The surface that this binder covers on its target, a DUF985 domain-containing protein from Bdelloidea, is a patchwork of strands, loops and helical segments, where prolines and aromatic rings lie among charged side chains. The binder is a 65-residue miniprotein that meets it with two helices and the loop between them.

Target sequence: MIQVLMTNKPKNKQGDDWICLLNLKPHPEGGFYSETYVSDDQCVLERYNKQVRSCSGAIYYLLKLPESPISVFHRIKADEMWHFYSGLPLFIHVLDEQDSSYTKHILTSDLTVDINARPQILVPHGKWFAAEIIKTNMDDTMDNYTLCGCTCMPGFDYKDFECAKRSYLIEKFPNFKDLIILLTPVE

Starting binder: MTKEEMEKRLEELFQQAIDVAMRNRANGGLSPAMLPDEKLSPDGLEFRRIMNEFFKLKKEVRKLD

The two are predicted to dock like this:
């Protein structure tokens, strides 16, 4: 009994295993998700023109190779916190229309990969953001996914969800044209 | 349509897009989020059509604000 339990280690999971176990479904931005929390408290905020939203929500979110390694540039009205759980490191790219700036984040629990790597990243409301798996050497032992959590304050609502058009973003951020082409759908 | 009817339709389109994307994946199709139309399966093309309708309608709802 005891020896059997001591030898039954969990197997390393790949992206398809996580999708099955967590019942994840495709998201229109790319990747796979499932809602884990939607607050039953309601919030009324000035920046939402006093429209009502759930106070908070959270999801599991997964990107995987080769089928869906990118979350395309999109925007919501909520603040969104990304929490790393497992797998490959992730770039999170943020473009801000107010000052025409770009910020590049690295999401991972392995802080040795870069001095600025963090397991928790905030994307403030109203900014365009995209994510992509950071690819490394490919072999049979490599993870092929990133599993994370995303928490929104206020909760996600499809009415606030906006995917970027490539031409619009290039017009607003001409210095980042190559990045935008990589992280928006072909027009 | 009223604004309320438009918002109800937006919700329906969003759910329809997810349902079609699930069918696309179940049949071995590649994720439609980034691929050009010529590389998409029939379900991937339907997903693209639904999302285009969603964003077009969302633009109309925004005009009412």
């Amino acid at each position: 009994m005891i020896q059997v339990l001591m030898t039954n280690k969990p197997k390393n999971k790949q992206g398809d295993d996580w999708i099955c176990l967590l019942n994840l479904k495709p998201h229109p931005e790319g990747g796979f998700y499932s809602e884990t929390y939607v607050s039953d408290d309601q919030c009324v905020l000035e920046r939402y023109n006093k429209q009502v939203r759930s106070c908070s929500g959270a999801i599991y979110y997964l990107l995987k190779l080769p089928e869906s390694p990118i979350s395309v540039f999109h925007r919501i009205k909520a603040d969104e916190m990304w929490h790393f759980y497992s797998g490959l490191p992730l770039f999170i790219h943020v473009l801000d229309e107010q000052d025409s700036s770009y910020t590049k984040h690295i999401l991972t629990s392995d802080l040795t990969v870069d001095i600025n790597a963090r397991p928790q990243i905030l994307v403030p409301h109203g900014k365009w953001f995209a994510a992509e798996i950071i690819k490394t050497n490919m072999d049979d032992t490599m993870d092929n996914y990133t599993l994370c959590g995303c928490t929104c304050m206020p909760g996600f609502d499809y009415k606030d969800f906006e995917c970027a058009k490539r031409s619009y973003l290039i017009e607003k951020f001409p210095n980042f044209k190559d990045l935008i082409i990589l992280l928006t759908p072909v027009e | 349509m009223t604004k309320e009817e438009m918002e109800k339709r937006l919700e329906e389109l969003f759910q329809q897009a997810i349902d079609v994307a699930m069918r696309n994946r179940a049949n071995g199709g590649l994720s439609p989020a980034m691929l050009p139309d010529e590389k998409l399966s029939p379900d991937g093309l339907e997903f693209r059509r639904i999302m285009n309708e969603f964003f077009k309608l969302k633009k109309e709802v925004r005009k009412l604000d």

Every structure and binding effect described here is predicted by computation, not measured. Each mutant is made from the best binder so far, the working design, and compared with it. Substitutions are always in the binder.

## Mutant I18L

Ile18, on helix 1, rests against the target's Lys25 and Tyr33. Per the model, I18L probably impairs recognition of the target severely. No reliable bound arrangement emerges. Since leucine is about as large and hydrophobic as isoleucine, the position of the branch may be what matters.

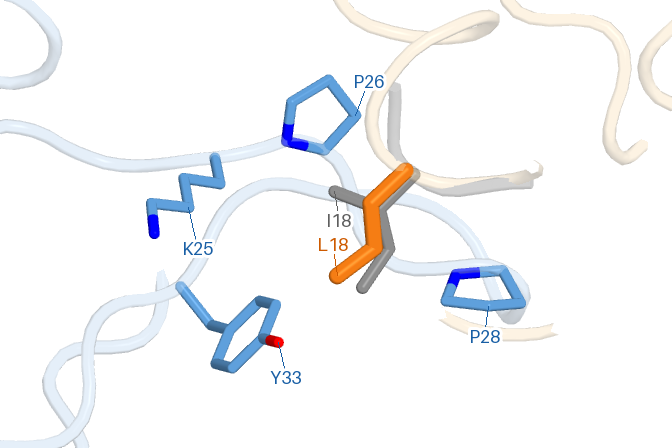
I18L near target Lys25, Pro26, Pro28 and Tyr33, with the old side chain gray, the new one orange and target residues blue. In every panel, a dashed line is a polar contact in that particular model; the text follows the consensus of the predictions, so the two can differ.

## Mutant R25N

Arg25, on helix 1, forms salt bridges with target Asp16 and Glu67 and lies against Ile19 and Phe32. Predicted binding with R25N worsens sharply, and the binder cannot be placed with confidence. Short, neutral asparagine presumably cannot engage both acids.

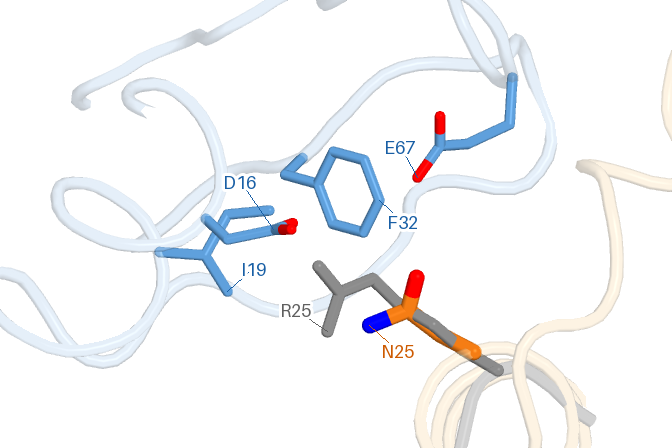
R25N with target Asp16, Ile19, Phe32 and Glu67.

## Mutant R25K

Lysine now replaces the same salt-bridging arginine. The R25K variant's computed affinity seems lower than the working design's, and its placement is uncertain. Positive charge alone appears insufficient, perhaps because arginine reaches farther and offers more hydrogen bonds.

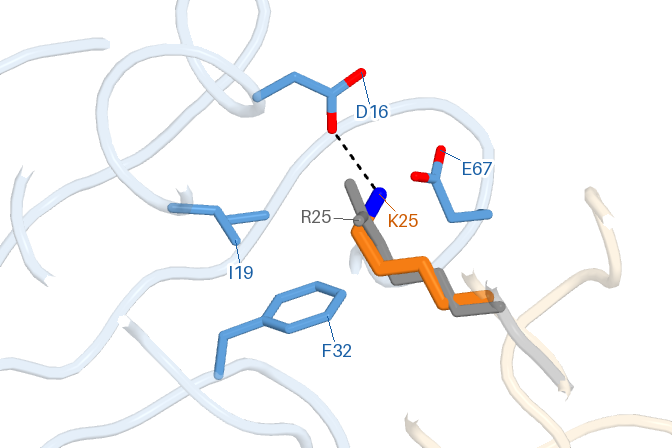
R25K with target Asp16, Ile19, Phe32 and Glu67.

## Mutant E11N

Glu11, on helix 1, leans on target Tyr158. According to the model, E11N probably leaves recognition intact. Asparagine touches the same tyrosine, suggesting that this contact needs no charge. The working design keeps Glu11.

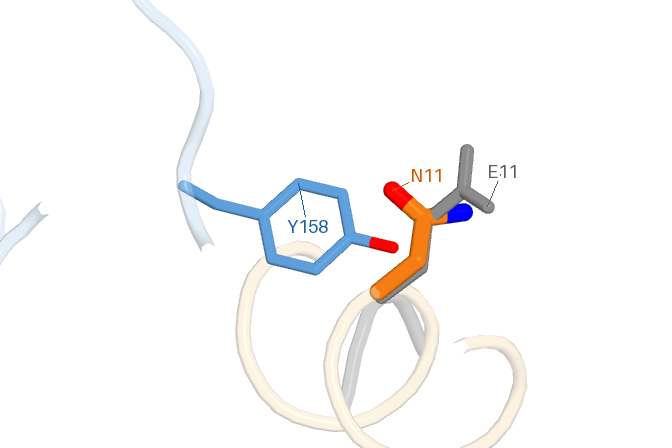
E11N beside target Tyr158.

## Mutant L10G

Leu10, its neighbor on helix 1, also contacts target Tyr158. Modelled binding with L10G improves, and the substitution is carried forward. Glycine only grazes the tyrosine and usually destabilizes helices, so the gain has no obvious explanation, though removing the side chain may relieve crowding.

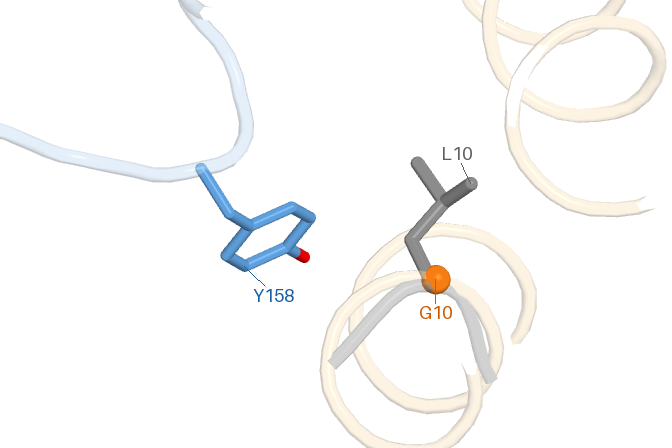
L10G beside target Tyr158.

## Mutant L30E

Leu30, in the binder's connecting loop, makes no lasting contact with the target. The L30E variant's predicted affinity appears lower than the working design's. Glutamate finds no partner either, so direct contacts do not explain the loss.

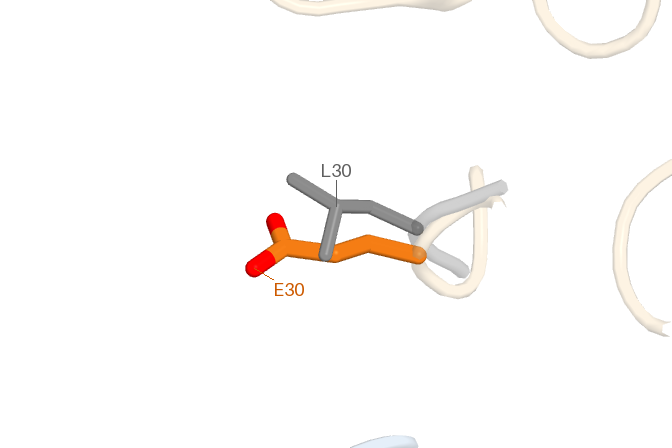
L30E, with no target residue near enough to draw.

## Mutant M51V

Met51, on helix 2, sits against target Pro28. In the model, M51V probably weakens recognition greatly. The complex loses any well-defined arrangement. Valine may be too short to reach the proline, and its β-branching suits a helix less well.

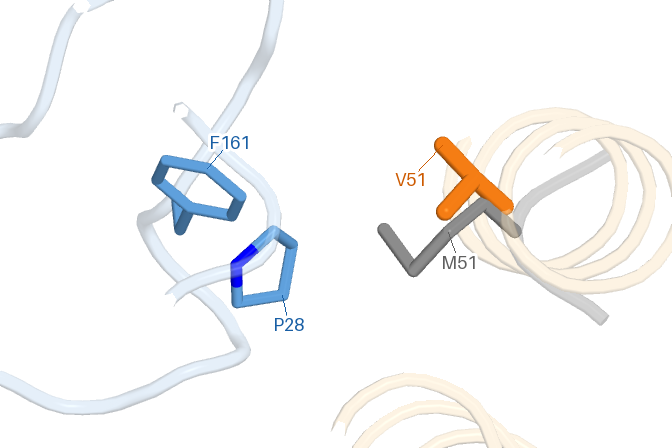
M51V near target Pro28 and Phe161.

## Mutant D37Q/D65E

Asp37, in the loop, has no regular target partner, while the binder's last residue, Asp65, brushes target Asn49. Computed binding with D37Q/D65E improves, and both substitutions join the working design. Gln37 remains unengaged, whereas Glu65 hydrogen-bonds to target Gln51. Glutamate's extra reach plausibly allows that bond, but neither change is tested alone, so neither can take the credit.

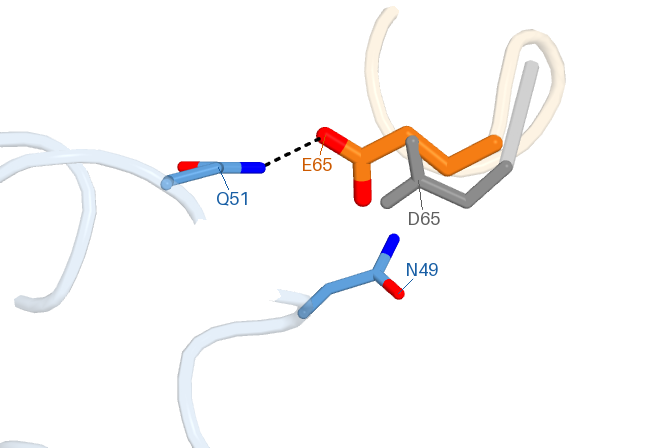
D65E near target Asn49 and Gln51.

## Mutant F47L

Phe47, on helix 2, also meets target Pro28. The model indicates that F47L probably damages recognition badly, and it yields no dependable complex. Proline rings pack well against aromatic faces, which may be why leucine is a poor replacement.

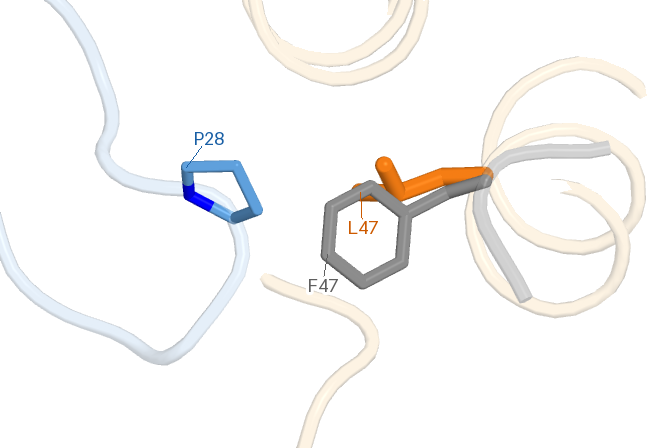
F47L beside target Pro28.

## Mutant M34A

In the working design, the loop residue Met34 touches target Ile70. The M34A variant's affinity is predicted to be higher, and alanine is carried forward. Ala34 still meets Ile70, while the binder's Met22 loses contact with target Lys25. A small side chain may let the loop settle more comfortably.

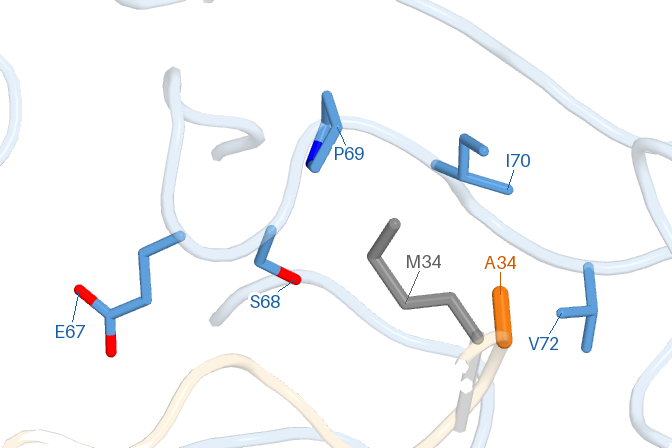
M34A with target Glu67, Ser68, Pro69, Ile70 and Val72.

## Mutant A34K

Lysine replaces the new Ala34, which lies against target Ile70. Predicted binding with A34K worsens. Lys34 instead contacts target Val72, Leu182 and Thr184, and binder Met22 regains target Lys25. The new side chain also approaches target Arg166, so charge repulsion may add to a cost of bulk.

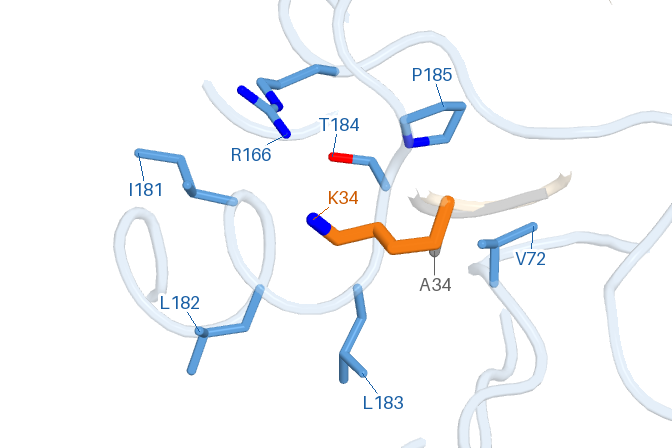
A34K with target Val72, Arg166 and Ile181 through Pro185.

## Mutant R62N

Arg62, on helix 2, only skims target Glu162. Per the model, R62N probably leaves recognition about unchanged. Asparagine makes no consistent contact, suggesting that the original one contributes little. Arg62 stays in the working design.

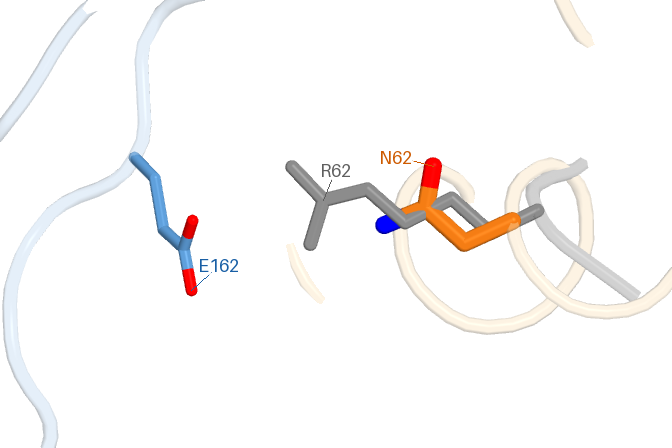
R62N near target Glu162.

## Mutant R25M

Methionine takes the place of Arg25, the partner of target Asp16 and Glu67. The R25M variant's modelled affinity seems lower than the working design's. Met25 nestles against target Pro26, Phe32 and Glu67 but forms no salt bridges, and binder Ser31 loses its hydrogen bond to target Ser68. Binder Met22 gains contact with target Lys25, and binder Lys58 bonds to the backbone of target Phe161. These gains apparently cannot replace arginine's polar network.

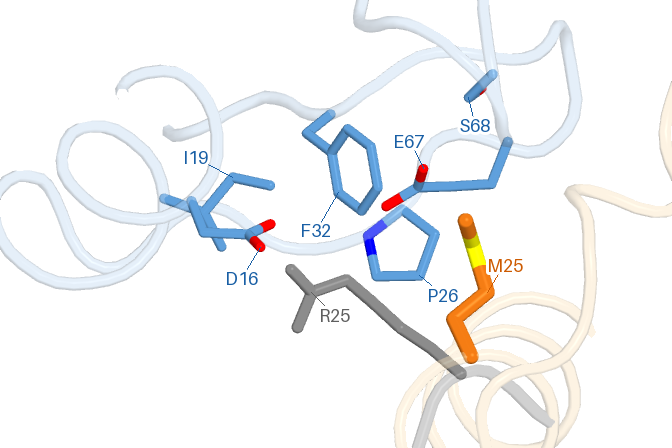
R25M with target Asp16, Ile19, Pro26, Phe32, Glu67 and Ser68.

## Mutant F54Y

Phe54, on helix 2, rests on target Tyr158. Binding with F54Y is expected to worsen. Tyrosine keeps that contact, hydrogen-bonds to the backbone of Tyr158 and reaches target Phe161. The contacts do not explain the loss, although stripping water from the hydroxyl may cost more than the bond returns.

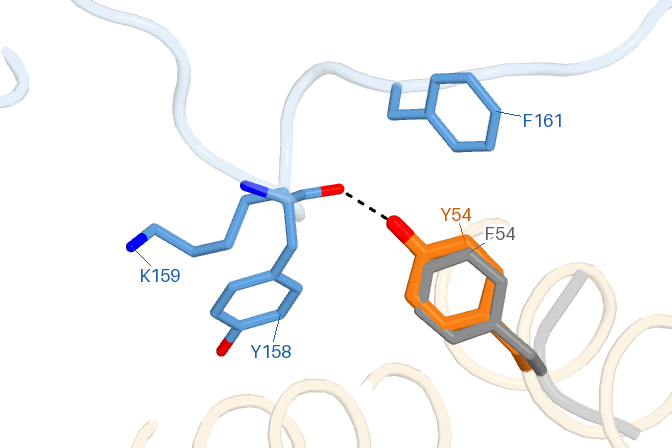
F54Y with target Tyr158, Lys159 and Phe161.

## Mutant M22L/L30G

Met22, on helix 1, contacts target Pro26, and the loop's Leu30 now lightly touches target Pro66 and Glu67. By the model's account, M22L/L30G probably impairs recognition severely. Leu22 meets target Lys25 as well as Pro26, and Gly30 just grazes Glu67. Elsewhere, binder Arg25 loses both its salt bridge and its packing with Glu67, and binder Ser31 loses its hydrogen bond to target Ser68. This disruption likely matters, but either substitution, or both, could cause it.

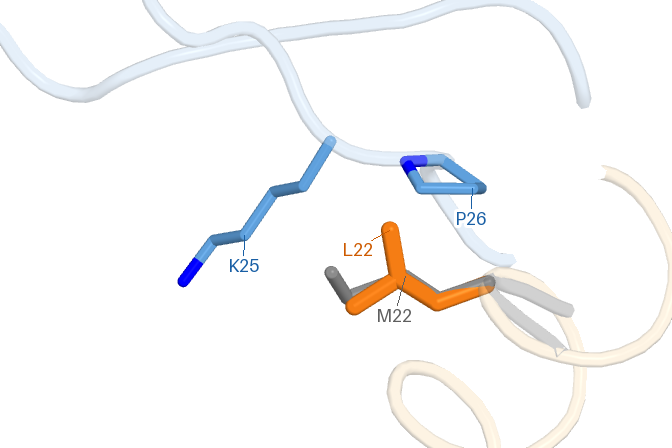
M22L beside target Lys25 and Pro26.

## Mutant A34L

Leucine replaces Ala34, the loop's contact with target Ile70. The A34L variant's computed affinity appears lower than the working design's. Leu34 keeps Ile70 and adds target Val72, Leu183, Thr184 and Pro185. Binder Met22 also picks up target Lys25, and binder Lys58 bonds to the backbone of target Phe161. Because methionine, lysine and leucine all trail alanine, bulk here may strain the fit despite the added contacts.

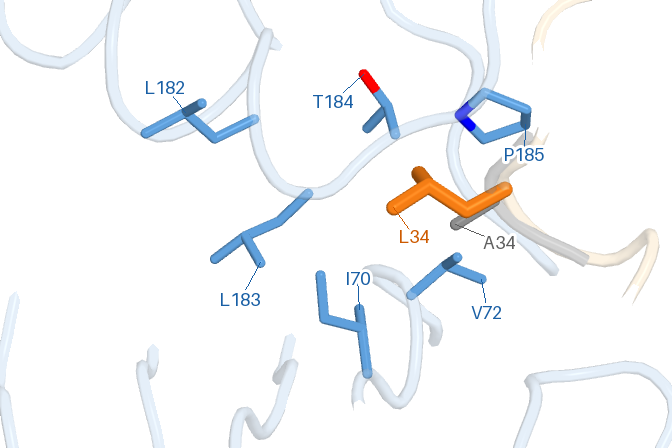
A34L with target Ile70, Val72 and Leu182 through Pro185.

## The resulting design

The best design overall carries L10G/M34A/D37Q/D65E. It is predicted to bind far better than the starting binder, and its interface is modelled with confidence.

Final binder: MTKEEMEKRGEELFQQAIDVAMRNRANGGLSPAALPQEKLSPDGLEFRRIMNEFFKLKKEVRKLE

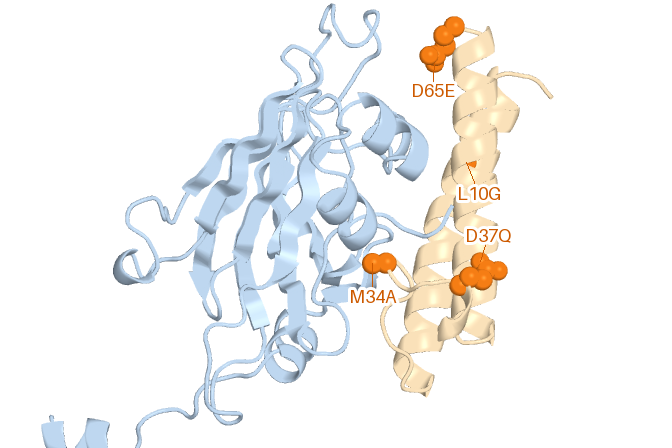
The whole final complex, with the target pale blue, the binder pale orange and side chains that differ from the start as orange spheres.

## What the target wants

The predictions favor a closely fitted hydrophobic center, with the binder's β-branched Ile18, aromatic Phe47 and long, flexible Met51 gathered around target Pro28. Even conservative replacements there are very costly. Binder Phe14, Phe54 and Phe55 extend this surface over target Tyr158 and Phe161, though only Phe54 is tested, and it is preferred to tyrosine. At binder position 25, arginine pairs with target Asp16 and Glu67 and outperforms lysine, methionine and asparagine.

Small residues are favored at two binder positions, glycine at 10 and alanine at 34. Gln37 and Glu65 help as a pair, while positions 11 and 62 tolerate asparagine. The predictions argue against bulk at 34, glutamate at 30 and the M22L/L30G combination, and against assuming that more contacts mean tighter binding.